User: Which surface of the target does this antibody Fv cover? The target is an HTH cro/C1-type domain-containing protein from Bacillota.

Target sequence: MTDTLEIKKIIRMKGFTLDTLSKKIGISRTSLSYKINNIVEFNAQEIKHIQKILELSNEQRDHIFFAEAVDK

Starting design: VH: QVQLVQSGAEVKKPGSSVKVSCKASGGTISSLSISWVRQAPGQGLEWMGWIISSKGLKNYAQKFQGRVIITADESSNTAYMELNSLKSEDTAVYYCAKFLLLRRRGSSNSQVVPEEIWGQGTMVTVSS VL: DIVLTQTPLSLPVSLGDQASISCRSSQSMLDSNGNSRPHWYLQKPGQSPKLLIYKTSKRYSGVPDRFSGSGSGTDFTLKISRVEAEDLGVYFCSQMSENAKITFGAGTKLELK

Modelled complex:
Amino acid sequence: MTDTLEIKKIIRMKGFTLDTLSKKIGISRTSLSYKINNIVEFNAQEIKHIQKILELSNEQRDHIFFAEAVDK
Amino acid sequence: QVQLVQSGAEVKKPGSSVKVSCKASGGTISSLSISWVRQAPGQGLEWMGWIISSKGLKNYAQKFQGRVIITADESSNTAYMELNSLKSEDTAVYYCAKFLLLRRRGSSNSQVVPEEIWGQGTMVTVSS
Amino acid sequence: DIVLTQTPLSLPVSLGDQASISCRSSQSMLDSNGNSRPHWYLQKPGQSPKLLIYKTSKRYSGVPDRFSGSGSGTDFTLKISRVEAEDLGVYFCSQMSENAKITFGAGTKLELK
């Protein structure tokens, strides 16, 4: 499960939009939005690709993409 | 706990529109993932679209794109499905349902029991 | 669009039989863990559909353990180990695509011989 707020924050901090990030990972902007919002899950290749593009550590990757649900 | 109660049966003429309501209780409609599914008499289930208004997200089946409008009104805690340019083929029971979203995986707590709730259905008959 | 093909469309049984229903997708439905995502529903006459199995194999709350789901890739199966009268009705598989569109199989009618 993806931490929607954290990944959106990092995308913005790295100077991306959903449009520019989706083009780099090779999926539509709509598909990326659905995946970030936990409507559809990211696959392992997508997670690895995003980790490389956003320069995430393994710890950050695990925190973002394998988040426990903290409902607030 | 969440309940979905739909508006009553409707009889419509070809070319008109219908707007079916789906009122939530035990939860806030804007935070629910609401899907609309129809079933013509003796036929299978046909997904029409969904809305998650708190996230600003909608999706429609290609078949209904341009004819269906799905909305949610937070003040009345009600979702709506409007189908335009009705034809006899649109005669069906229309369901709203809170569709399944799984919030986590691989964790014992990610086993939070999902809640899937269906409205009672609304019969819409399109006849001249 | 992903097409779900259910077989058989009609499955006549005697009470106590084992029943097996197939759902095949036109495309793979794997999540990031390699787990498939199809759901299974039962619809009895005059009722709304009821969720039986989610995420391929997980039983929904209150579903008896005689129901089991399995499969991977494009091929998925719902099994009923011992059919009871309350199990009669139409079974649907469903899935959500990467474009977040939902599709249903055409249904399998489980009915008495």

Expert: The site spans helices and loops, mainly from target S28 to I47 and F65 to D71, mixing hydrophobic, polar and charged side chains. The starting design has no reliable pose there. Structures and outcomes here come from a prediction model and its interface score, not from experiments. Numbering is sequential along each chain.

User: The first round mutates heavy-chain L to S at position 101 and Q to Y at 111, plus light-chain E to D at 98. What happens?

Expert: The old residues have no dependable contacts, and predicted binding is about unchanged, so the start remains the baseline. Light-chain D98 forms a salt bridge with target K35 and a backbone hydrogen bond to S31. Heavy-chain Y111 grazes target E41, while heavy-chain S101 has no steady partner.

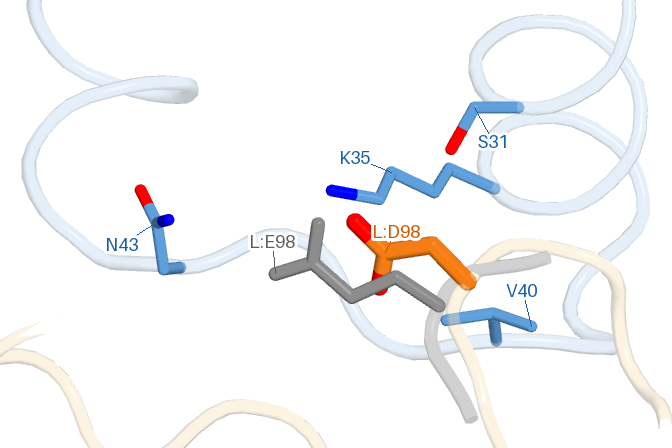
Light-chain E to D at position 98 near target S31, K35, V40 and N43, with old side chains gray, new ones orange and target residues blue. Only one of the repeated predictions is pictured each time, with dashes for its possible hydrogen bonds; a bond that most other predictions lack is treated as absent in the text.

User: What about light-chain M to L at position 96 and A to I at 100?

Expert: Neither has known contacts beforehand. The variant is predicted to bind worse and still lacks a settled pose, leaving no structural explanation.

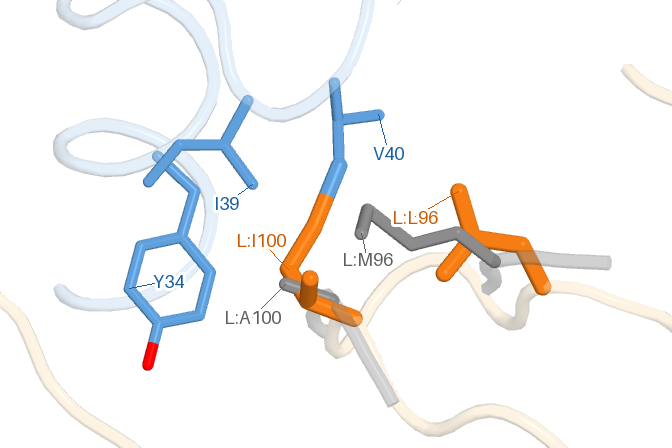
Light-chain mutations at positions 96 and 100, with target Y34, I39 and V40.

User: And light-chain S to A at position 32 with S to D at 97?

Expert: Neither serine has a defined partner. The variant is level with the baseline by the score, remains uncertainly placed, and is not kept.

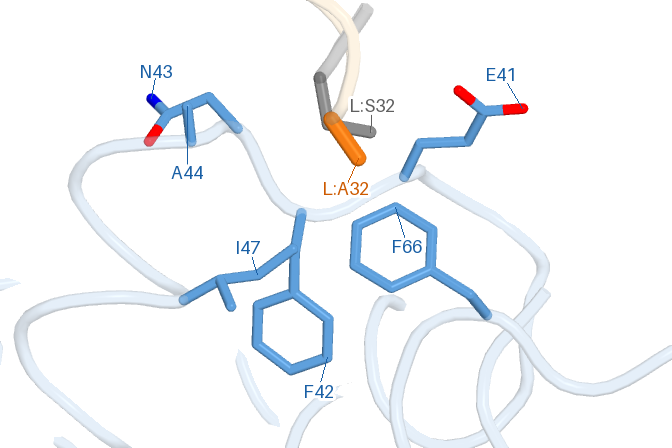
Light-chain S to A at position 32, with target E41 to A44, I47 and F66.

User: Suppose heavy-chain Q to Y at position 111 accompanies light-chain S to A at 32.

Expert: Again the old contacts are unknown. This pair is predicted to bind better and becomes the baseline. Light-chain A32 rests against target N43, and heavy-chain Y111 brushes target E41. Dropping a hydroxyl may ease close packing, but both mutations also appear in neutral rounds, so neither earns credit alone.

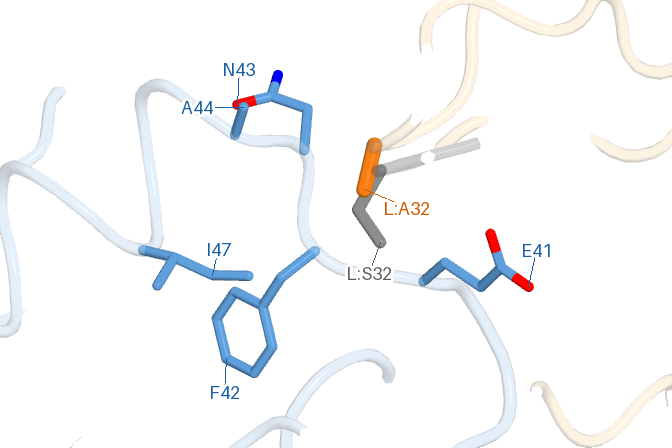
Light-chain S to A at position 32, beside target E41 to A44 and I47.

User: How do heavy-chain K to T at position 55 and R to K at 105 fare?

Expert: In the baseline, the lysine lies against target I39 and the arginine skims E68. The variant is inferior by the score. Heavy-chain T55 meets target N37 instead, while heavy-chain K105 skims target E68 and A69. Threonine may be too short to replace lysine's carbon chain against the isoleucine.

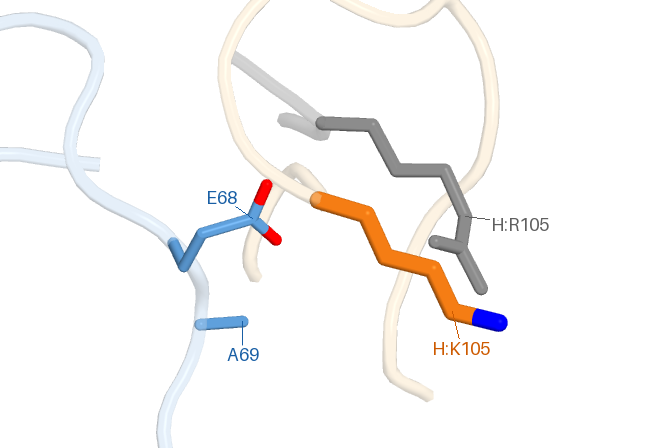
Heavy-chain R to K at position 105, near target E68 and A69.

User: What of light-chain E to D at position 98 and N to E at 99?

Expert: The glutamate bridges to target K35, hydrogen-bonds through its backbone to S31, and sits near the like-charged E46. The asparagine lightly touches target S28, S31 and Y34. The variant is expected to be a stronger binder, and both mutations carry forward. The new residues keep those contacts, while heavy-chain R104 gains packing against target F66 and a hydrogen bond to the F65 backbone. A small adjustment across the interface may explain the gain.

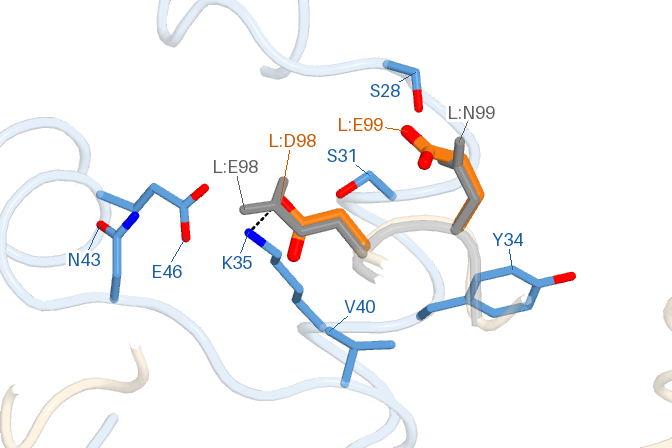
Light-chain mutations at positions 98 and 99, with target residues including S28, S31, Y34 and K35.

User: Next come heavy-chain L to M at position 57 and V to L at 112, with light-chain L to V at 30.

Expert: Beforehand, these respectively graze target I39, pack against A69 and D71, and graze N43. The trio is predicted to bind more tightly and becomes the baseline. Heavy-chain M57 now lies across target Y34, N37 and I39, while the other two keep their partners. Heavy-chain R104 loses its salt bridge to target E41 and its bond to F65. Flexible methionine plausibly covers this largely hydrophobic patch better, though its effect is not isolated.

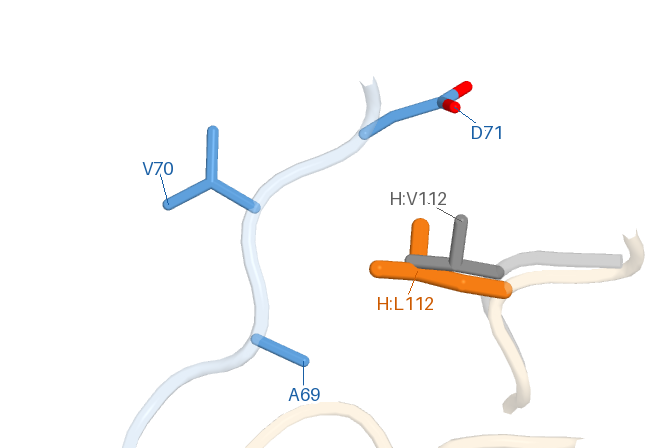
Heavy-chain V to L at position 112, beside target A69, V70 and D71.

User: What follows from heavy-chain R to Y at position 104 and light-chain K to H at 55?

Expert: The arginine rests on target F66, and the lysine pairs with E41. The variant is predicted to bind far worse. Neither replacement holds a contact, the pose moves, and heavy-chain L101 leaves target I39. Histidine, shorter and mostly neutral, is probably a poor partner for glutamate, although the tyrosine may share the blame.

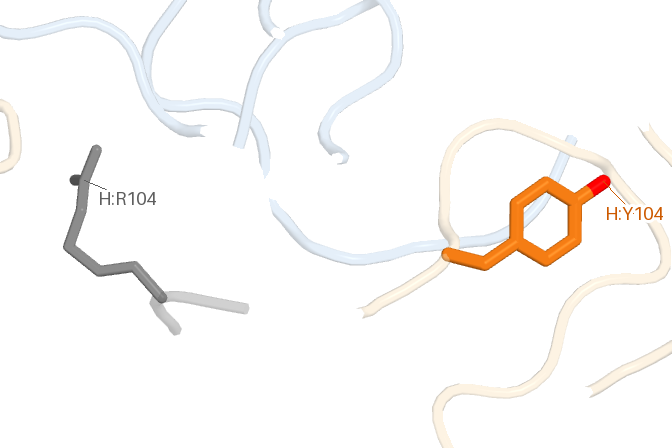
Heavy-chain R to Y at position 104, with the old binder laid onto the new pose and no target residue close enough to draw.

User: Consider heavy-chain L to S at position 101, N to S at 109 and V to Q at 113.

Expert: Only the leucine has a steady partner, target I39. The variant is much inferior by the score, and no replacement engages the target. Small, polar serine likely forfeits hydrophobic packing, which the unsettled starting design may not have had to lose in the first round.

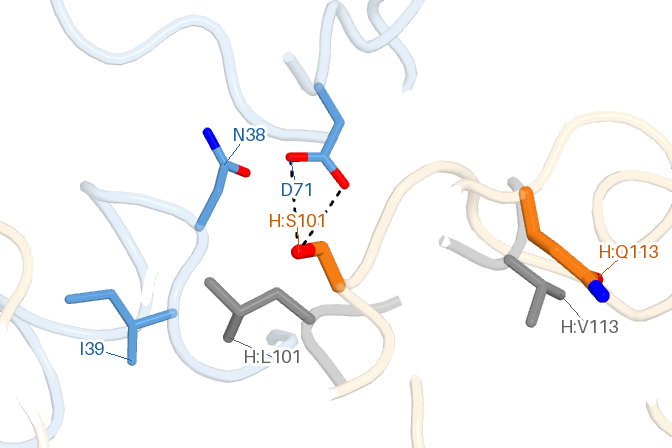
Heavy-chain mutations at positions 101 and 113, with target N38, I39 and D71.

User: And heavy-chain N to S at position 109 with light-chain S to D at 97?

Expert: The asparagine has no lasting contact, and the serine just reaches target V40. The pair is predicted to bind more weakly. Contacts stay the same and do not explain the loss.

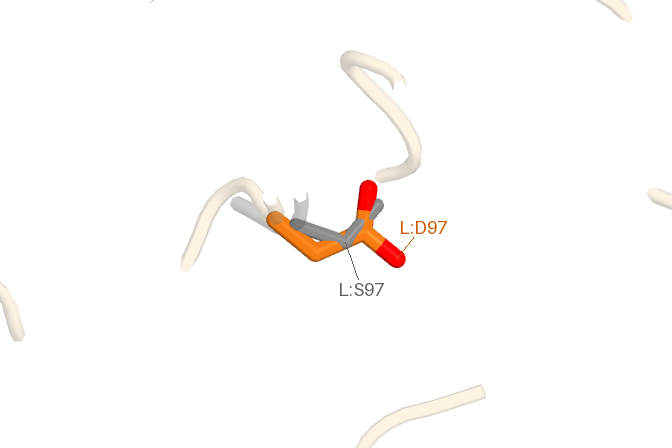
Light-chain S to D at position 97, with no target residue close enough to draw.

User: What if heavy-chain N to S at position 109 joins heavy-chain K to L at 55?

Expert: The asparagine is free of the target, while the lysine leans on I39. This is expected to be a weaker binder. Heavy-chain L55 only brushes target N37 and I39, and heavy-chain S109 grazes target V70. Light-chain R37 gains a salt bridge to target E41, but contacts with target A69 and T30 disappear. Like threonine, leucine may lack lysine's reach.

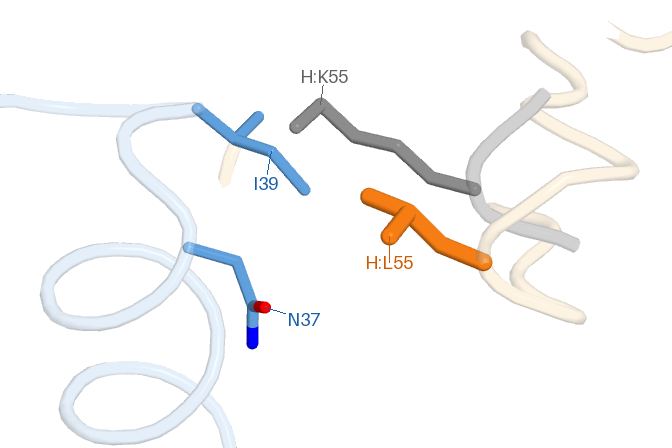
Heavy-chain K to L at position 55, near target N37 and I39.

User: How about heavy-chain K to L at position 55 with L to S at 101?

Expert: Both original residues press against target I39. The variant is predicted to bind much more weakly and has no trustworthy pose. Disturbing two contacts with that isoleucine may remove an anchor.

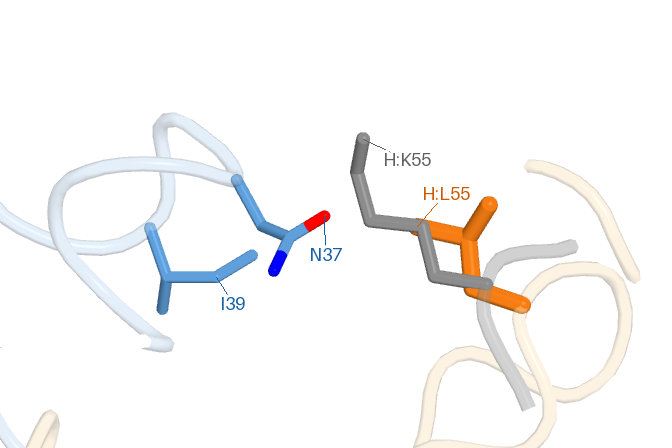
Heavy-chain K to L at position 55, with the variant laid onto the earlier pose beside target N37 and I39.

User: Take heavy-chain T to I at position 28, with light-chain N to K at 35 and T to A at 56.

Expert: None steadily touches the target. The variant is far inferior by the score. The replacements make no steady contacts either, though heavy-chain L112 loses target A69. That hardly explains so large a drop, and altered loop shape is only a guess.

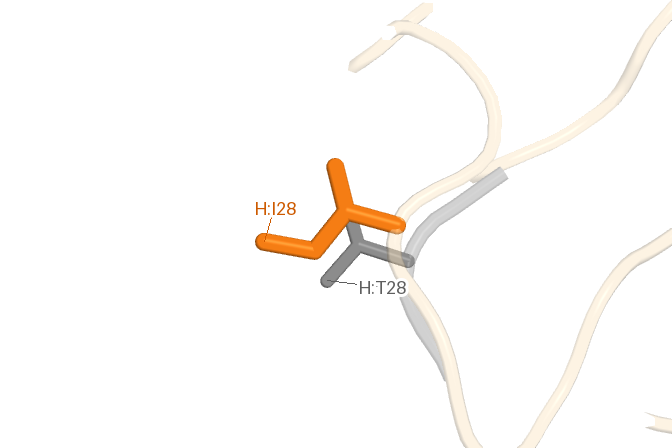
Heavy-chain T to I at position 28, with no target residue close enough to draw.

User: What about heavy-chain L to F at position 102, G to V at 106 and L to R at 112?

Expert: Respectively, they graze target E41, skim F66 through A69, and pack against A69 and D71. This is expected to be a much weaker binder. Heavy-chain F102 reaches target I39, but the other two disengage. The pose changes, and light-chain A32 loses its backbone hydrogen bond with target F42. Valine may restrict a turn that glycine allows, and arginine may not suit leucine's packing role.

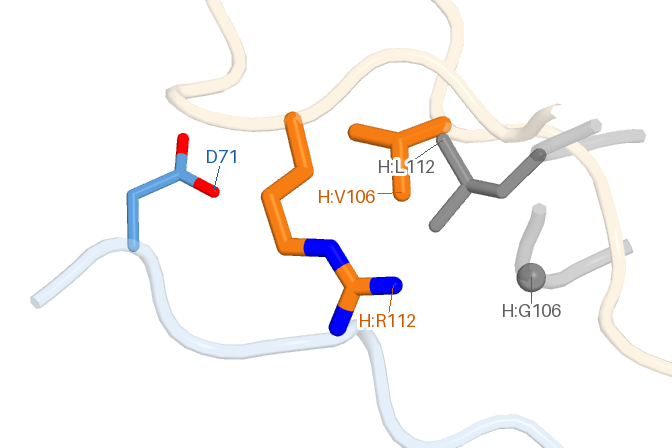
Heavy-chain mutations at positions 106 and 112 near target D71, with the old binder laid onto the new pose.

User: And heavy-chain L to R at position 100 with light-chain K to N at 58?

Expert: Neither has a stable target contact. The pair is predicted to bind far worse. The replacements also lack partners, so contacts offer no explanation. Arginine could be disrupting the antibody's internal packing.

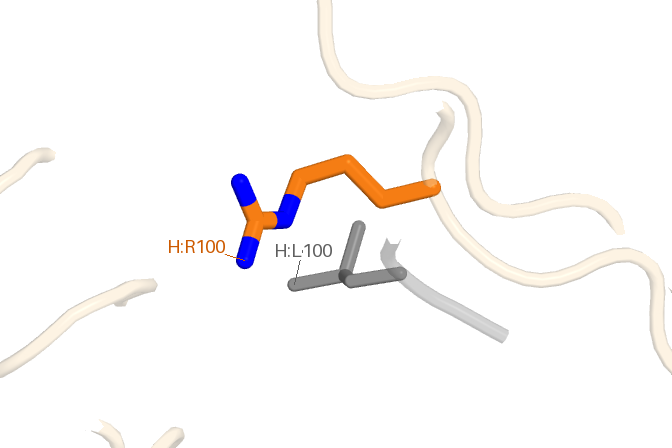
Heavy-chain L to R at position 100, with no target residue close enough to draw.

User: Which design comes out best, and what does this target want?

Expert: The seventh round's design, which is predicted to bind far better than the start, with a moderately confident interface.

Its sequence: VH: QVQLVQSGAEVKKPGSSVKVSCKASGGTISSLSISWVRQAPGQGLEWMGWIISSKGMKNYAQKFQGRVIITADESSNTAYMELNSLKSEDTAVYYCAKFLLLRRRGSSNSYLVPEEIWGQGTMVTVSS VL: DIVLTQTPLSLPVSLGDQASISCRSSQSMVDANGNSRPHWYLQKPGQSPKLLIYKTSKRYSGVPDRFSGSGSGTDFTLKISRVEAEDLGVYFCSQMSDEAKITFGAGTKLELK

It carries heavy-chain M57, Y111 and L112, and light-chain V30, A32, D98 and E99.

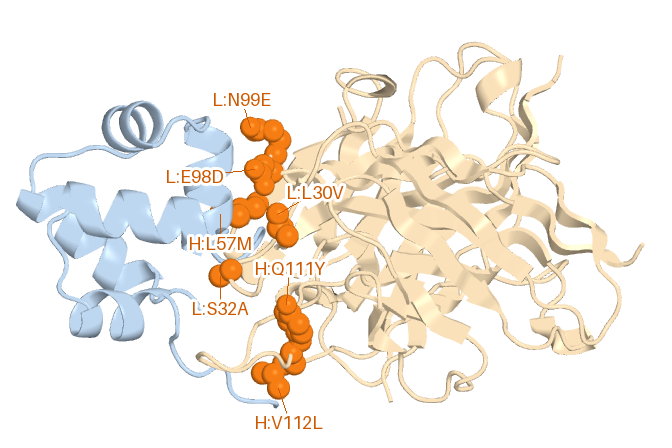
The whole final complex, with the target pale blue, the binder pale orange and side chains that differ from the start as orange spheres.

The predictions favor hydrophobic cover around target Y34 and I39, supplied by heavy-chain W50, M57, L101 and the long stem of K55, with light-chain A100. They favor an acid at light-chain 98 facing target K35, a lysine at light-chain 55 facing target E41, and a hydrogen-bonding glutamate at light-chain 99 beside target S28. Small light-chain A32 sits against the target F42 backbone, heavy-chain R104 rests on target F66, and aliphatic heavy-chain L112 covers target A69 and D71.

Since mutations come in groups, individual effects remain inferences. Still, the predictions argue against shortening the side chains around target I39, giving up the lysine opposite target E41, adding bulk at heavy-chain G106, or assuming that residues without target contacts are free to change.